# Recognition of a DUF2190 family protein by an antibody Fv

The target is a DUF2190 family protein: MAKAEYIQRGDNFDYTATANVAYMEIVPLASRIGVALAEIPKGETGTLTIVGAFRLPALTEKLDVGQAVYWDKTQNAVTGTSGANTVPAGTVIAAKEQAGTLALVRIG

The starting Fv is: VH: QVQLVQSGAEVKKPGASVKVSCKAFGYTSTNYGIHWVRQAPGQGLEWVGWIYIGSGTIKYAQKFQGRVTMTRDTSISTAYMELSRLRSDDTAVYYCARSTKNRPGLILDVWGQGTMVTVSS VL: DIQMTQSPSSVSASVGDRVTIACRASQDILNFLNWYQQRPGKAPQLLIYAASSLQSGVPSRFSGSGSGTDFTLTINSLQPEDFATYYCQQGYELPLTFGGGTKLEIK

Co-folded model of the target and the binder:
């Protein structure tokens, strides 16, 4: 019988920074993104959130409500197109016009 | 290889209209926006408006609302800006410029050579 | 509309000098700040995008820094071809707006 143990709600986790991480910086993970809720100096441990709605930098493309989006690690922006340099970022929760530069994304 | 080529200089009288063309080379124009930016002699840069070539969606600077029309012909990869009811303070070089799609933000990475429009009595 | 304030309006400098040009936005524009170089009689050319990223083909003596509202273009070791007018431009939203320009002249 496989069992689980409850530890926490899981909105946030401890992250040990390999380079300085700024307040509100987007941190790409294996297959999602986290956001730093406070500065994390290189070598120190701080908190990333992996849930929430955030206004994120985005490529200039139209995005529809409910559309799955990806974080492009090379361009440091949200895109509607997955590729070799992307990780899943979440779901768009407000329509974005083509000329818009930010996307409202639920990351988790 | 990526290039924007504009139509030639125009001399107009007050009250006339001018239509400037901007032909795209070396890339798929329907995937990009074109901005129009003008520069009066000895002055800085002033944004006129923008058109997304794929859909024809437009936005104009409020100062030009009602006098400017931006269109495109996707079959020849060409954008147009028409400015009506010209007055002497419309004398400027008019540039078209492409906005990037592969980078965050609104960035004008390729510019046309400019079209001088002179409005005089 | 976002207003861009650029200073100084002109600079006299010699070949080999370091020059800095400042640009301030009237509101937070993140790092959506671009720099253009315009030589006399020519169209502007993109130098720097996203505050600090060099456009392809731009020499490494150009650098940009800043975020939020305050931005700087630095030219290290000026060359004769660098005497031009420089403009900042916010790329945060339409309408696009430009700084008033900085004319860099040979001393």
């Amino acid at each position: 019988m496989a069992k689980a143990e409850y530890i926490q709600r899981g909105d946030n986790f401890d992250y040990t920074a390999t380079a300085n991480v700024a307040y509100m910086e987007i941190v790409p993970l294996a297959s999602r993104i986290g956001v730093a809720l406070a500065e994390i100096p290189k070598g120190e441990t701080g908190t990333l959130t992996i849930v929430g709605a955030f206004r994120l930098p985005a490529l200039t493309e139209k995005l529809d409500v409910g559309q799955a989006v990806y974080w492009d690690k090379t361009q440091n922006a949200v895109t509607g197109t997955s590729g070799a340099n992307t990780v899943p970022a979440g779901t768009v929760i407000a329509a974005k016009e083509q000329a818009g530069t930010l996307a409202l994304v639920r990351i988790g | 290889q990526v290039q924007l080529v504009q139509s030639g200089a125009e001399v107009k009288k007050p009250g006339a209209s001018v239509k400037v063309s901007c032909k795209a080379f070396g890339y798929t124009s329907t995937n990009y926006g074109i901005h129009w930016v003008r520069q009066a002699p000895g002055q800085g840069l002033e944004w006129v408006g923008w058109i997304y070539i794929g859909s024809g969606t437009i936005k104009y600077a409020q100062k030009f609302q009602g006098r400017v029309t931006m269109t495109r012909d996707t079959s020849i990869s060409t954008a147009y800006m028409e400015l009506s009811r010209l007055r002497s303070d419309d004398t400027a070089v008019y540039y078209c410029a492409r906005s990037t799609k592969n980078r965050p933000g609104l960035i004008l990475d390729v510019w046309g050579q400019g079209t001088m429009v002179t409005v005089s009595s | 509309d976002i207003q861009m304030t650029q200073s100084p309006s002109s600079v006299s400098a010699s070949v080999g000098d370091r020059v800095t040009i400042a640009c301030r936005a009237s509101q937070d524009i993140l790092n959506f700040l671009n720099w253009y170089q315009q030589r006399p009689g020519k169209a502007p050319q993109l130098l720097i995008y996203a505050a600090s990223s060099l456009q392809s083909g731009v020499p490494s003596r150009f650098s940009g820094s800043g975020s939020g509202t305050d931005f700087t273009l630095t030219i290290n070791s000026l060359q004769p071809e660098d005497f031009a007018t420089y403009y900042c431009q916010q790329g945060y939203e339409l309408p696009l707006t430009f700084g008033g320009g900085t004319k860099l002249e040979i001393k």

All structures and binding changes described here are computational predictions, not experimental observations.

## The second and third heavy-chain loops

The first mutant combines heavy T57D in CDR-H2 with heavy N102L in CDR-H3, numbering each chain sequentially. The pair is expected to strengthen the complex. Heavy Thr57 has no steady partner, whereas Asp57 forms a salt bridge with target Lys62. Heavy Leu102 keeps the hydrogen bond to target Gln75, which uses the binder's backbone, and heavy Trp50 gains packing against target Gln98. The charge pair is a plausible source of the gain, though neither edit is tested alone. Both carry forward as the baseline.

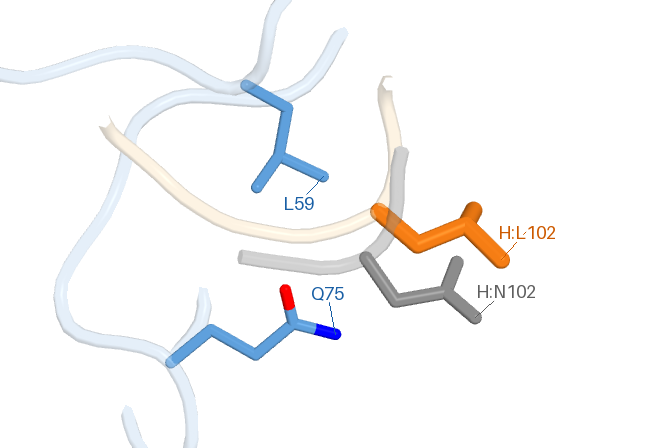
Heavy N102L, with the old side chain gray, the new one orange, and target Leu59 and Gln75 blue. Throughout, dashed lines are the polar contacts of just the one model drawn; some don't hold up in repeat predictions, and the text doesn't count them.

After heavy K101R and L106Y, both in CDR-H3, predicted binding is worse than that of the baseline. Heavy Lys101 grazes target Leu59 and Thr60, and arginine grazes only Leu59. Heavy Tyr106 keeps leucine's contact with target Thr101, while also packing against target Ala99 and hydrogen bonding to its backbone. However, light Leu94 loses its own contact with Ala99, and the salt bridge disappears. The larger ring may gain contacts at its neighbours' expense. Neither edit is kept.

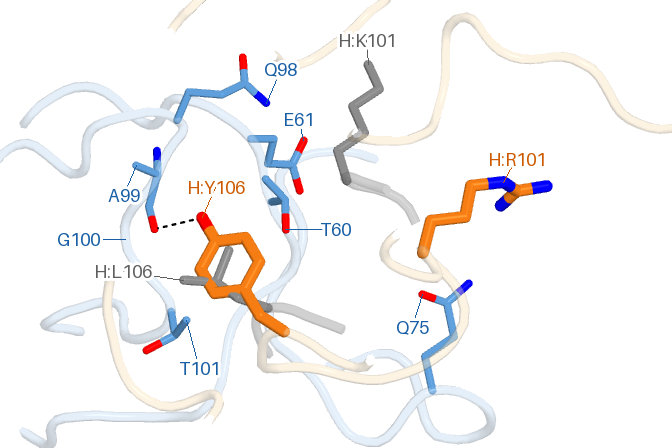
Heavy L106Y and K101R, with target residues including Thr60, Ala99 and Thr101.

The heavy L102P and P104I mutant shows far poorer predicted binding. In the baseline, heavy Leu102 bonds to target Gln75 and heavy Pro104 rests on target Ala77. Shifting the proline changes where the backbone is constrained and could reshape CDR-H3, but the mutant cannot be placed reliably on the target, so its contacts are unknown. The baseline stands.

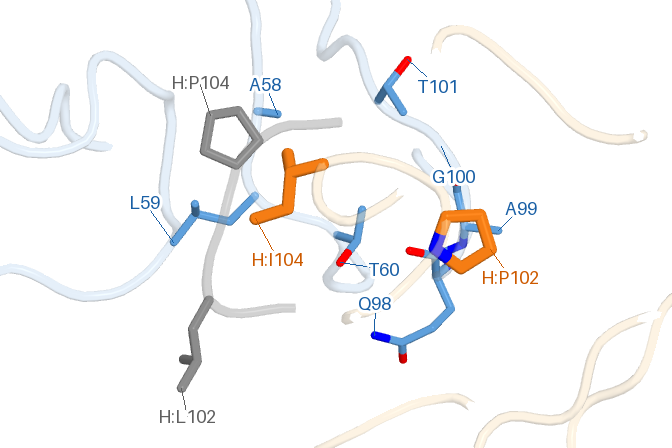
Heavy P104I and L102P overlaid on the baseline pose, with target Ala58 to Thr60 and Gln98 to Thr101.

## The aromatic contacts and neighbouring loops

Heavy Y52S in CDR-H2 with light F32W in CDR-L1, computed against the baseline, is negative for binding. Heavy Tyr52 lies against target Gln98, and serine replaces that packing with a hydrogen bond. Light Trp32 covers target Pro57, Thr101 and Leu102, as phenylalanine does. The salt bridge from heavy Asp57 is lost, suggesting that the tyrosine ring helps position CDR-H2. Both edits are dropped.

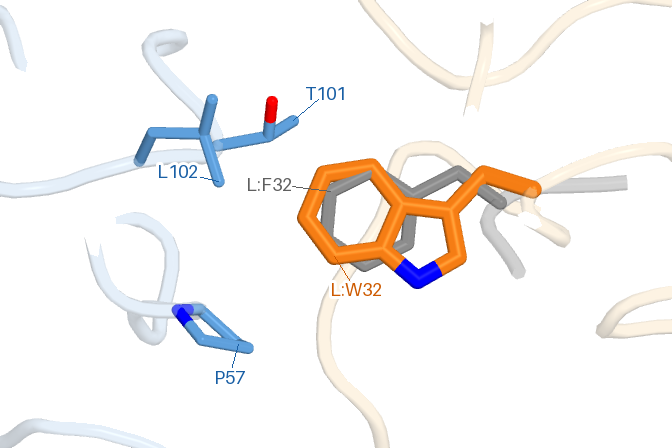
Light F32W beside target Pro57, Thr101 and Leu102.

Adding heavy K101R and light S53T is predicted to make binding about the same. Heavy Arg101 retains lysine's charge and its glancing contacts with target Leu59 and Thr60, and also brushes target Glu61. Light position 53, in CDR-L2, has no lasting contact with either side chain. The baseline is unchanged, but the apparent tolerance of arginine points to heavy L106Y as the likelier liability in the earlier pair.

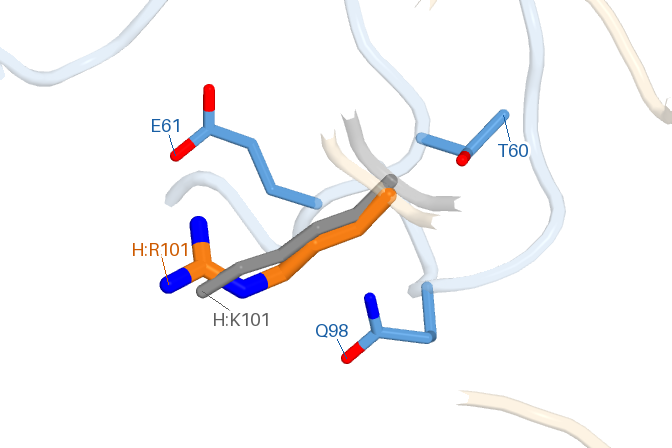
Heavy K101R with target Thr60, Glu61 and Gln98.

Heavy Y52V with light G91D, in CDR-L3, is expected to weaken the complex greatly. Valine removes the ring that meets target Gln98, while aspartate puts a charge where light Gly91 just reaches target Thr101. Either lost packing or crowding could be responsible, and no dependable structure emerges to distinguish them. The pair is set aside.

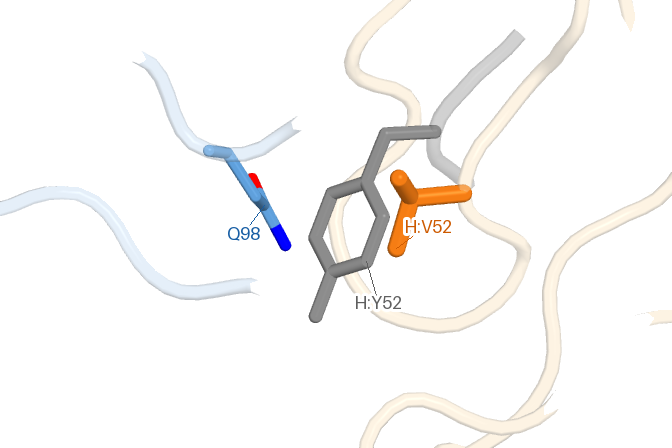
Heavy Y52V beside target Gln98.

After heavy D57Y and light F32T, modelled binding is far worse than that of the baseline, which is retained. The new contacts are uncertain, but tyrosine lacks the charge that pairs with target Lys62, and threonine is probably too small to span target Pro57, Thr101 and Leu102. Two separate anchors may be lost at once.

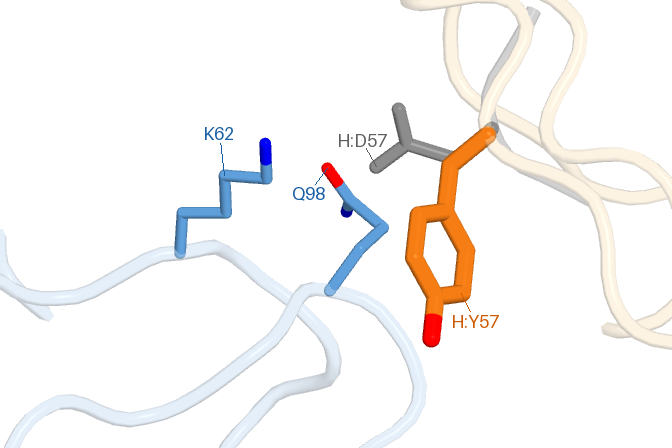
Heavy D57Y overlaid on the baseline pose, with target Lys62 and Gln98.

The heavy Y52S and light F32Y mutant shows far poorer predicted binding and is not kept. Heavy Ser52 again hydrogen bonds to target Gln98, and the salt bridge again breaks. Light Tyr32 holds target Thr101 and Leu102 but loses Pro57. This mutant differs from the earlier Y52S mutant only at light position 32, so tyrosine appears less suitable than tryptophan in that background, perhaps because its hydroxyl sits poorly on a largely nonpolar patch.

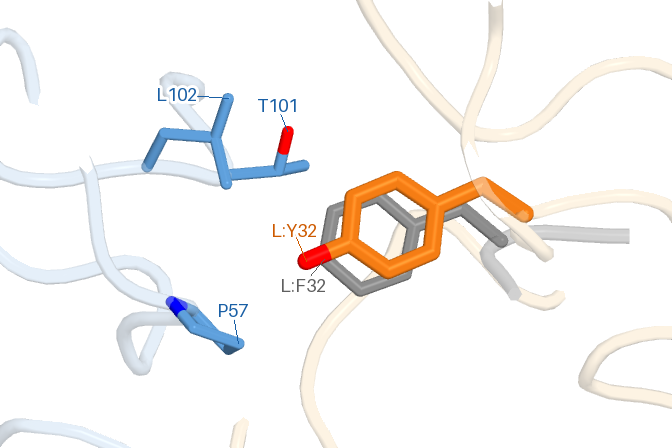
Light F32Y beside target Pro57, Thr101 and Leu102.

## CDR-H3 along target Ala58 to Thr60

Heavy T100Y with heavy G105A, computed against the baseline, is strongly negative for binding. Heavy Thr100 normally makes a backbone hydrogen bond to target Thr60, and heavy Gly105 skims target Ala58, Thr60 and Thr101. The mutant has no trustworthy bound arrangement. The bulky ring may not fit, or even a methyl group may disturb a turn that relies on glycine. Neither edit carries forward.

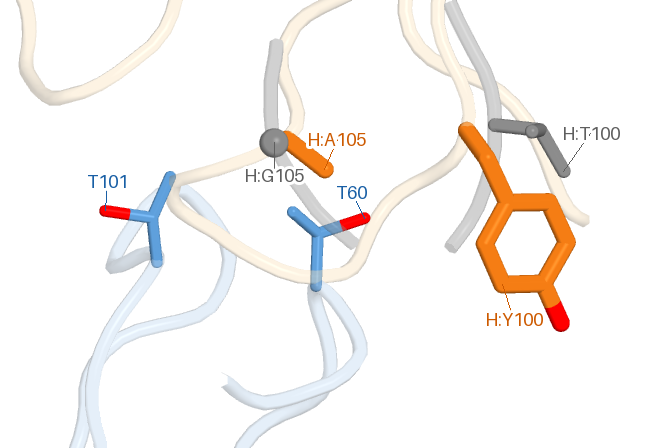
Heavy G105A and T100Y overlaid on the baseline pose, with target Thr60 and Thr101.

Adding heavy L102E and G105H is predicted to make binding much weaker, so the baseline stays. Glutamate could in principle preserve the backbone bond to target Gln75, whereas histidine adds a ring where glycine passes close to the target. That makes G105H the more suspect edit, although the mutant's placement is too uncertain to confirm it.

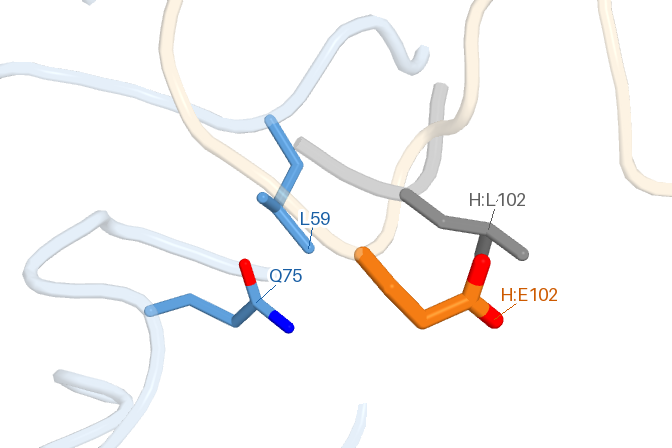
Heavy L102E beside target Leu59 and Gln75.

## Both chains around target Gln98 to Leu102

Heavy R103Q with light F32L is expected to weaken the complex. Heavy Gln103, like arginine, only brushes target Leu59 and Gln75. Light Leu32, however, reduces the packing on target Pro57, Thr101 and Leu102 to a faint touch on Thr101. Hydrophobicity alone seems insufficient here without a broad aromatic face. The edits are discarded.

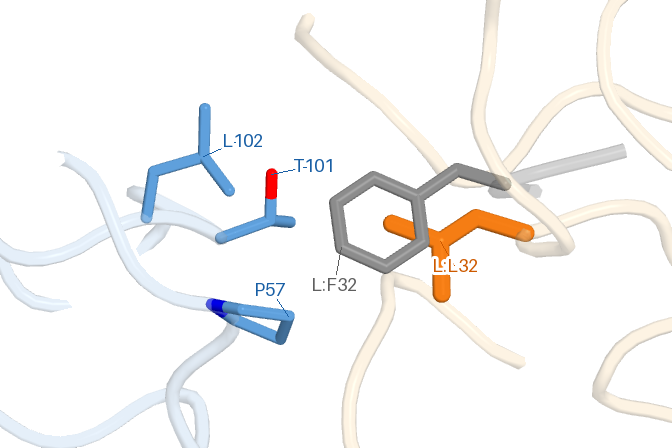
Light F32L with target Pro57, Thr101 and Leu102.

After light L30V and G91T, predicted binding is far worse than that of the baseline, and neither is retained. Light Leu30, in CDR-L1, rests against target Leu102, which the shorter valine may fail to reach. Threonine adds a branched side chain where light Gly91 approaches target Thr101. Without a reliable structure, both explanations remain tentative.

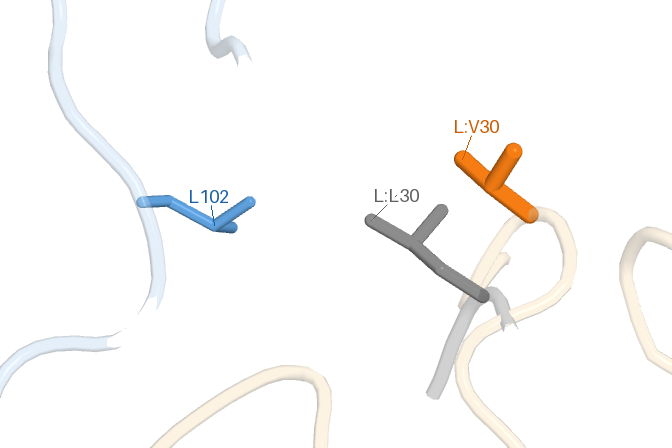
Light L30V beside target Leu102.

The heavy Y52N and T100N mutant shows far poorer computed binding and is dropped. Like serine, heavy Asn52 trades packing on target Gln98 for a hydrogen bond, and the salt bridge to target Lys62 vanishes. Heavy Asn100 also gives up the backbone bond to target Thr60, leaving a marginal contact. A small polar residue again seems a poor substitute for heavy Tyr52.

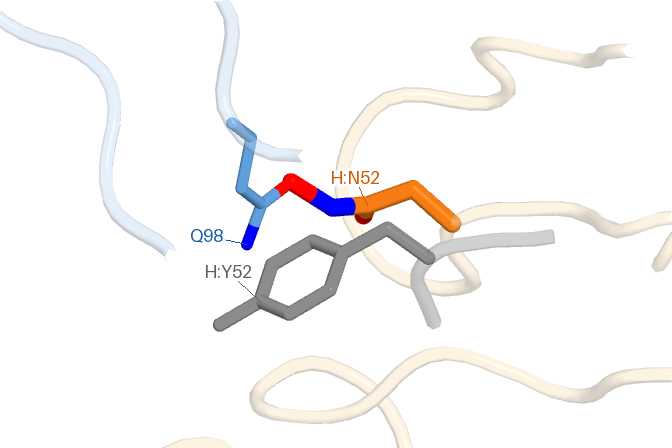
Heavy Y52N beside target Gln98.

## The third loops of the heavy and light chains

Heavy L102Q with heavy G105V, computed against the baseline, is strongly negative for binding. Whether the bond to target Gln75 survives is unclear because the complex is poorly defined. Valine both adds bulk and restricts the backbone, consistent with a need for glycine at heavy position 105. The baseline remains.

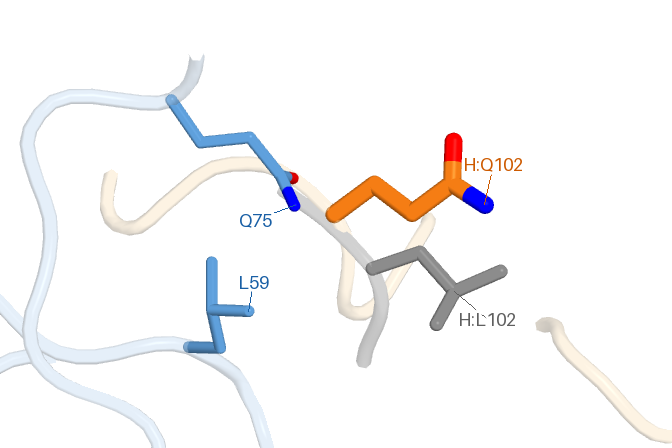
Heavy L102Q with target Leu59 and Gln75.

Adding heavy K101M and light G91S is expected to make binding much weaker. Methionine removes a charge near target Leu59 and Thr60, and serine adds a small side chain near target Thr101. No convincing placement results, as with aspartate and threonine at light position 91. That site may have no spare room, though the lost lysine could also matter. Both edits are left behind.

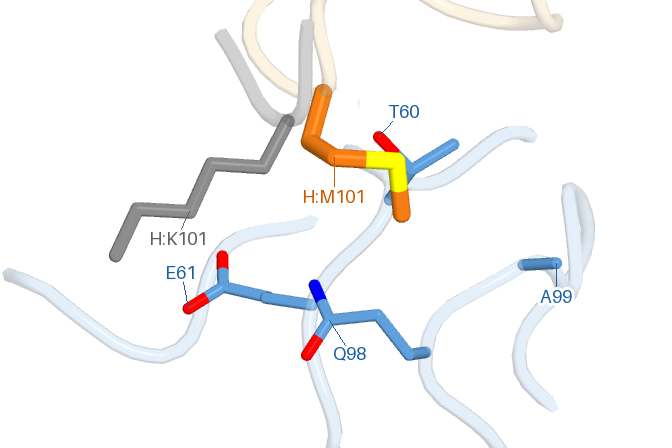
Heavy K101M overlaid on the baseline pose, with target Thr60, Glu61, Gln98 and Ala99.

Heavy G105Y with heavy L106I is expected to weaken the complex greatly and is not adopted. Tyrosine introduces a large ring at the closely approaching glycine, and isoleucine alters the shape that meets target Thr101. The new contacts cannot be assigned, but distortion of CDR-H3 would fit all the replacements of heavy Gly105.

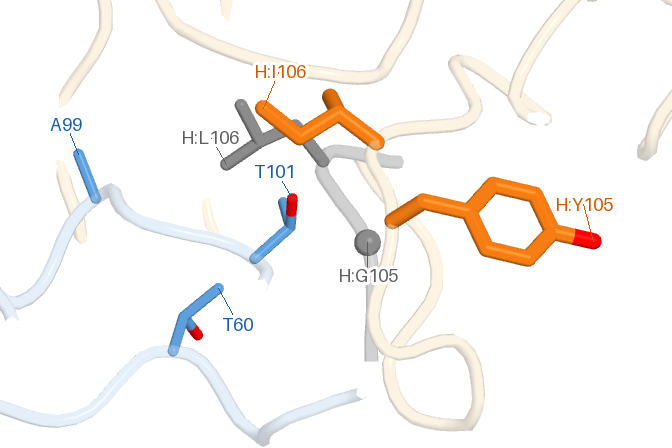
Heavy L106I and G105Y with target Thr60, Ala99 and Thr101.

After heavy T100D and light Y92L, predicted binding is better than that of the baseline, and both edits are kept. Light Leu92 preserves tyrosine's backbone hydrogen bond to target Thr101 and its packing on target Leu102, so these contacts need no ring. Heavy Asp100 loses the backbone bond to target Thr60 and merely grazes it. The contacts do not explain the gain, and neither edit can be credited alone.

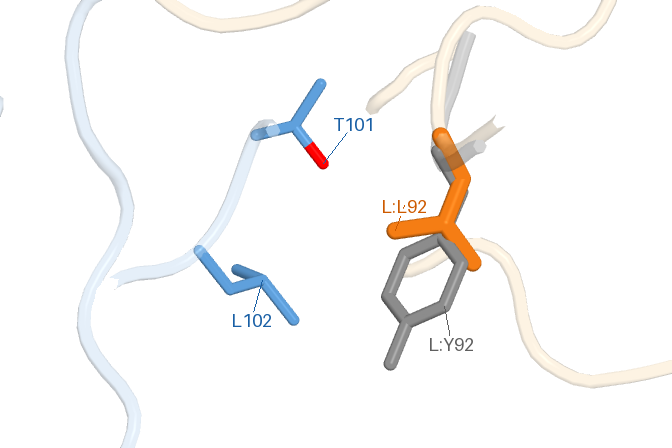
Light Y92L beside target Thr101 and Leu102.

## The whole interface

The best design carries heavy T57D, T100D and N102L with light Y92L. It is predicted to bind far better than the start, with moderate confidence in the modelled interface.

Its sequence is: VH: QVQLVQSGAEVKKPGASVKVSCKAFGYTSTNYGIHWVRQAPGQGLEWVGWIYIGSGDIKYAQKFQGRVTMTRDTSISTAYMELSRLRSDDTAVYYCARSDKLRPGLILDVWGQGTMVTVSS VL: DIQMTQSPSSVSASVGDRVTIACRASQDILNFLNWYQQRPGKAPQLLIYAASSLQSGVPSRFSGSGSGTDFTLTINSLQPEDFATYYCQQGLELPLTFGGGTKLEIK

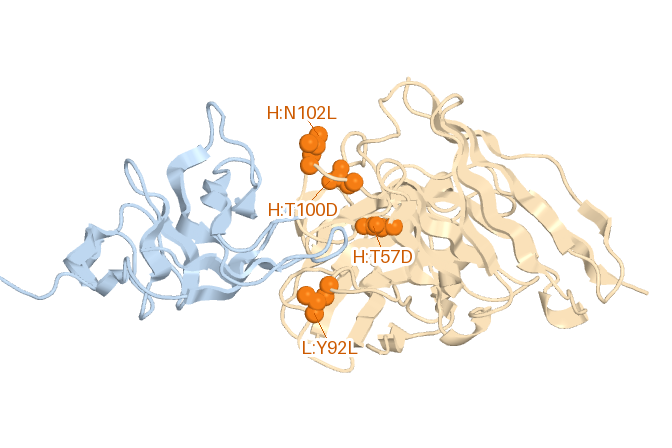
The final complex, with the target pale blue, the binder pale orange, and side chains that differ from the start as orange spheres.

The predictions favor a binder that packs around target Gln98 to Leu102 with both chains. Aromatic heavy Trp50 and Tyr52 meet target Gln98, heavy Trp50 and light Leu94 cover target Ala99, and heavy Leu106 rests on target Thr101. Light Phe32 spans target Thr101 and Leu102, where an aliphatic residue suffices at light position 92. Outside this patch, an acidic side chain at heavy position 57 pairs with target Lys62, and heavy Pro104 sits on target Ala77.

They also favor keeping glycine at heavy 105 and light 91, and disfavor smaller residues at heavy 52, replacing light Phe32, a ring at heavy 106, and moving the CDR-H3 proline. Because the edits come in pairs, these preferences are inferences. Throughout, mutants that gain a hydrogen bond while losing existing packing and the salt bridge are predicted to bind less well.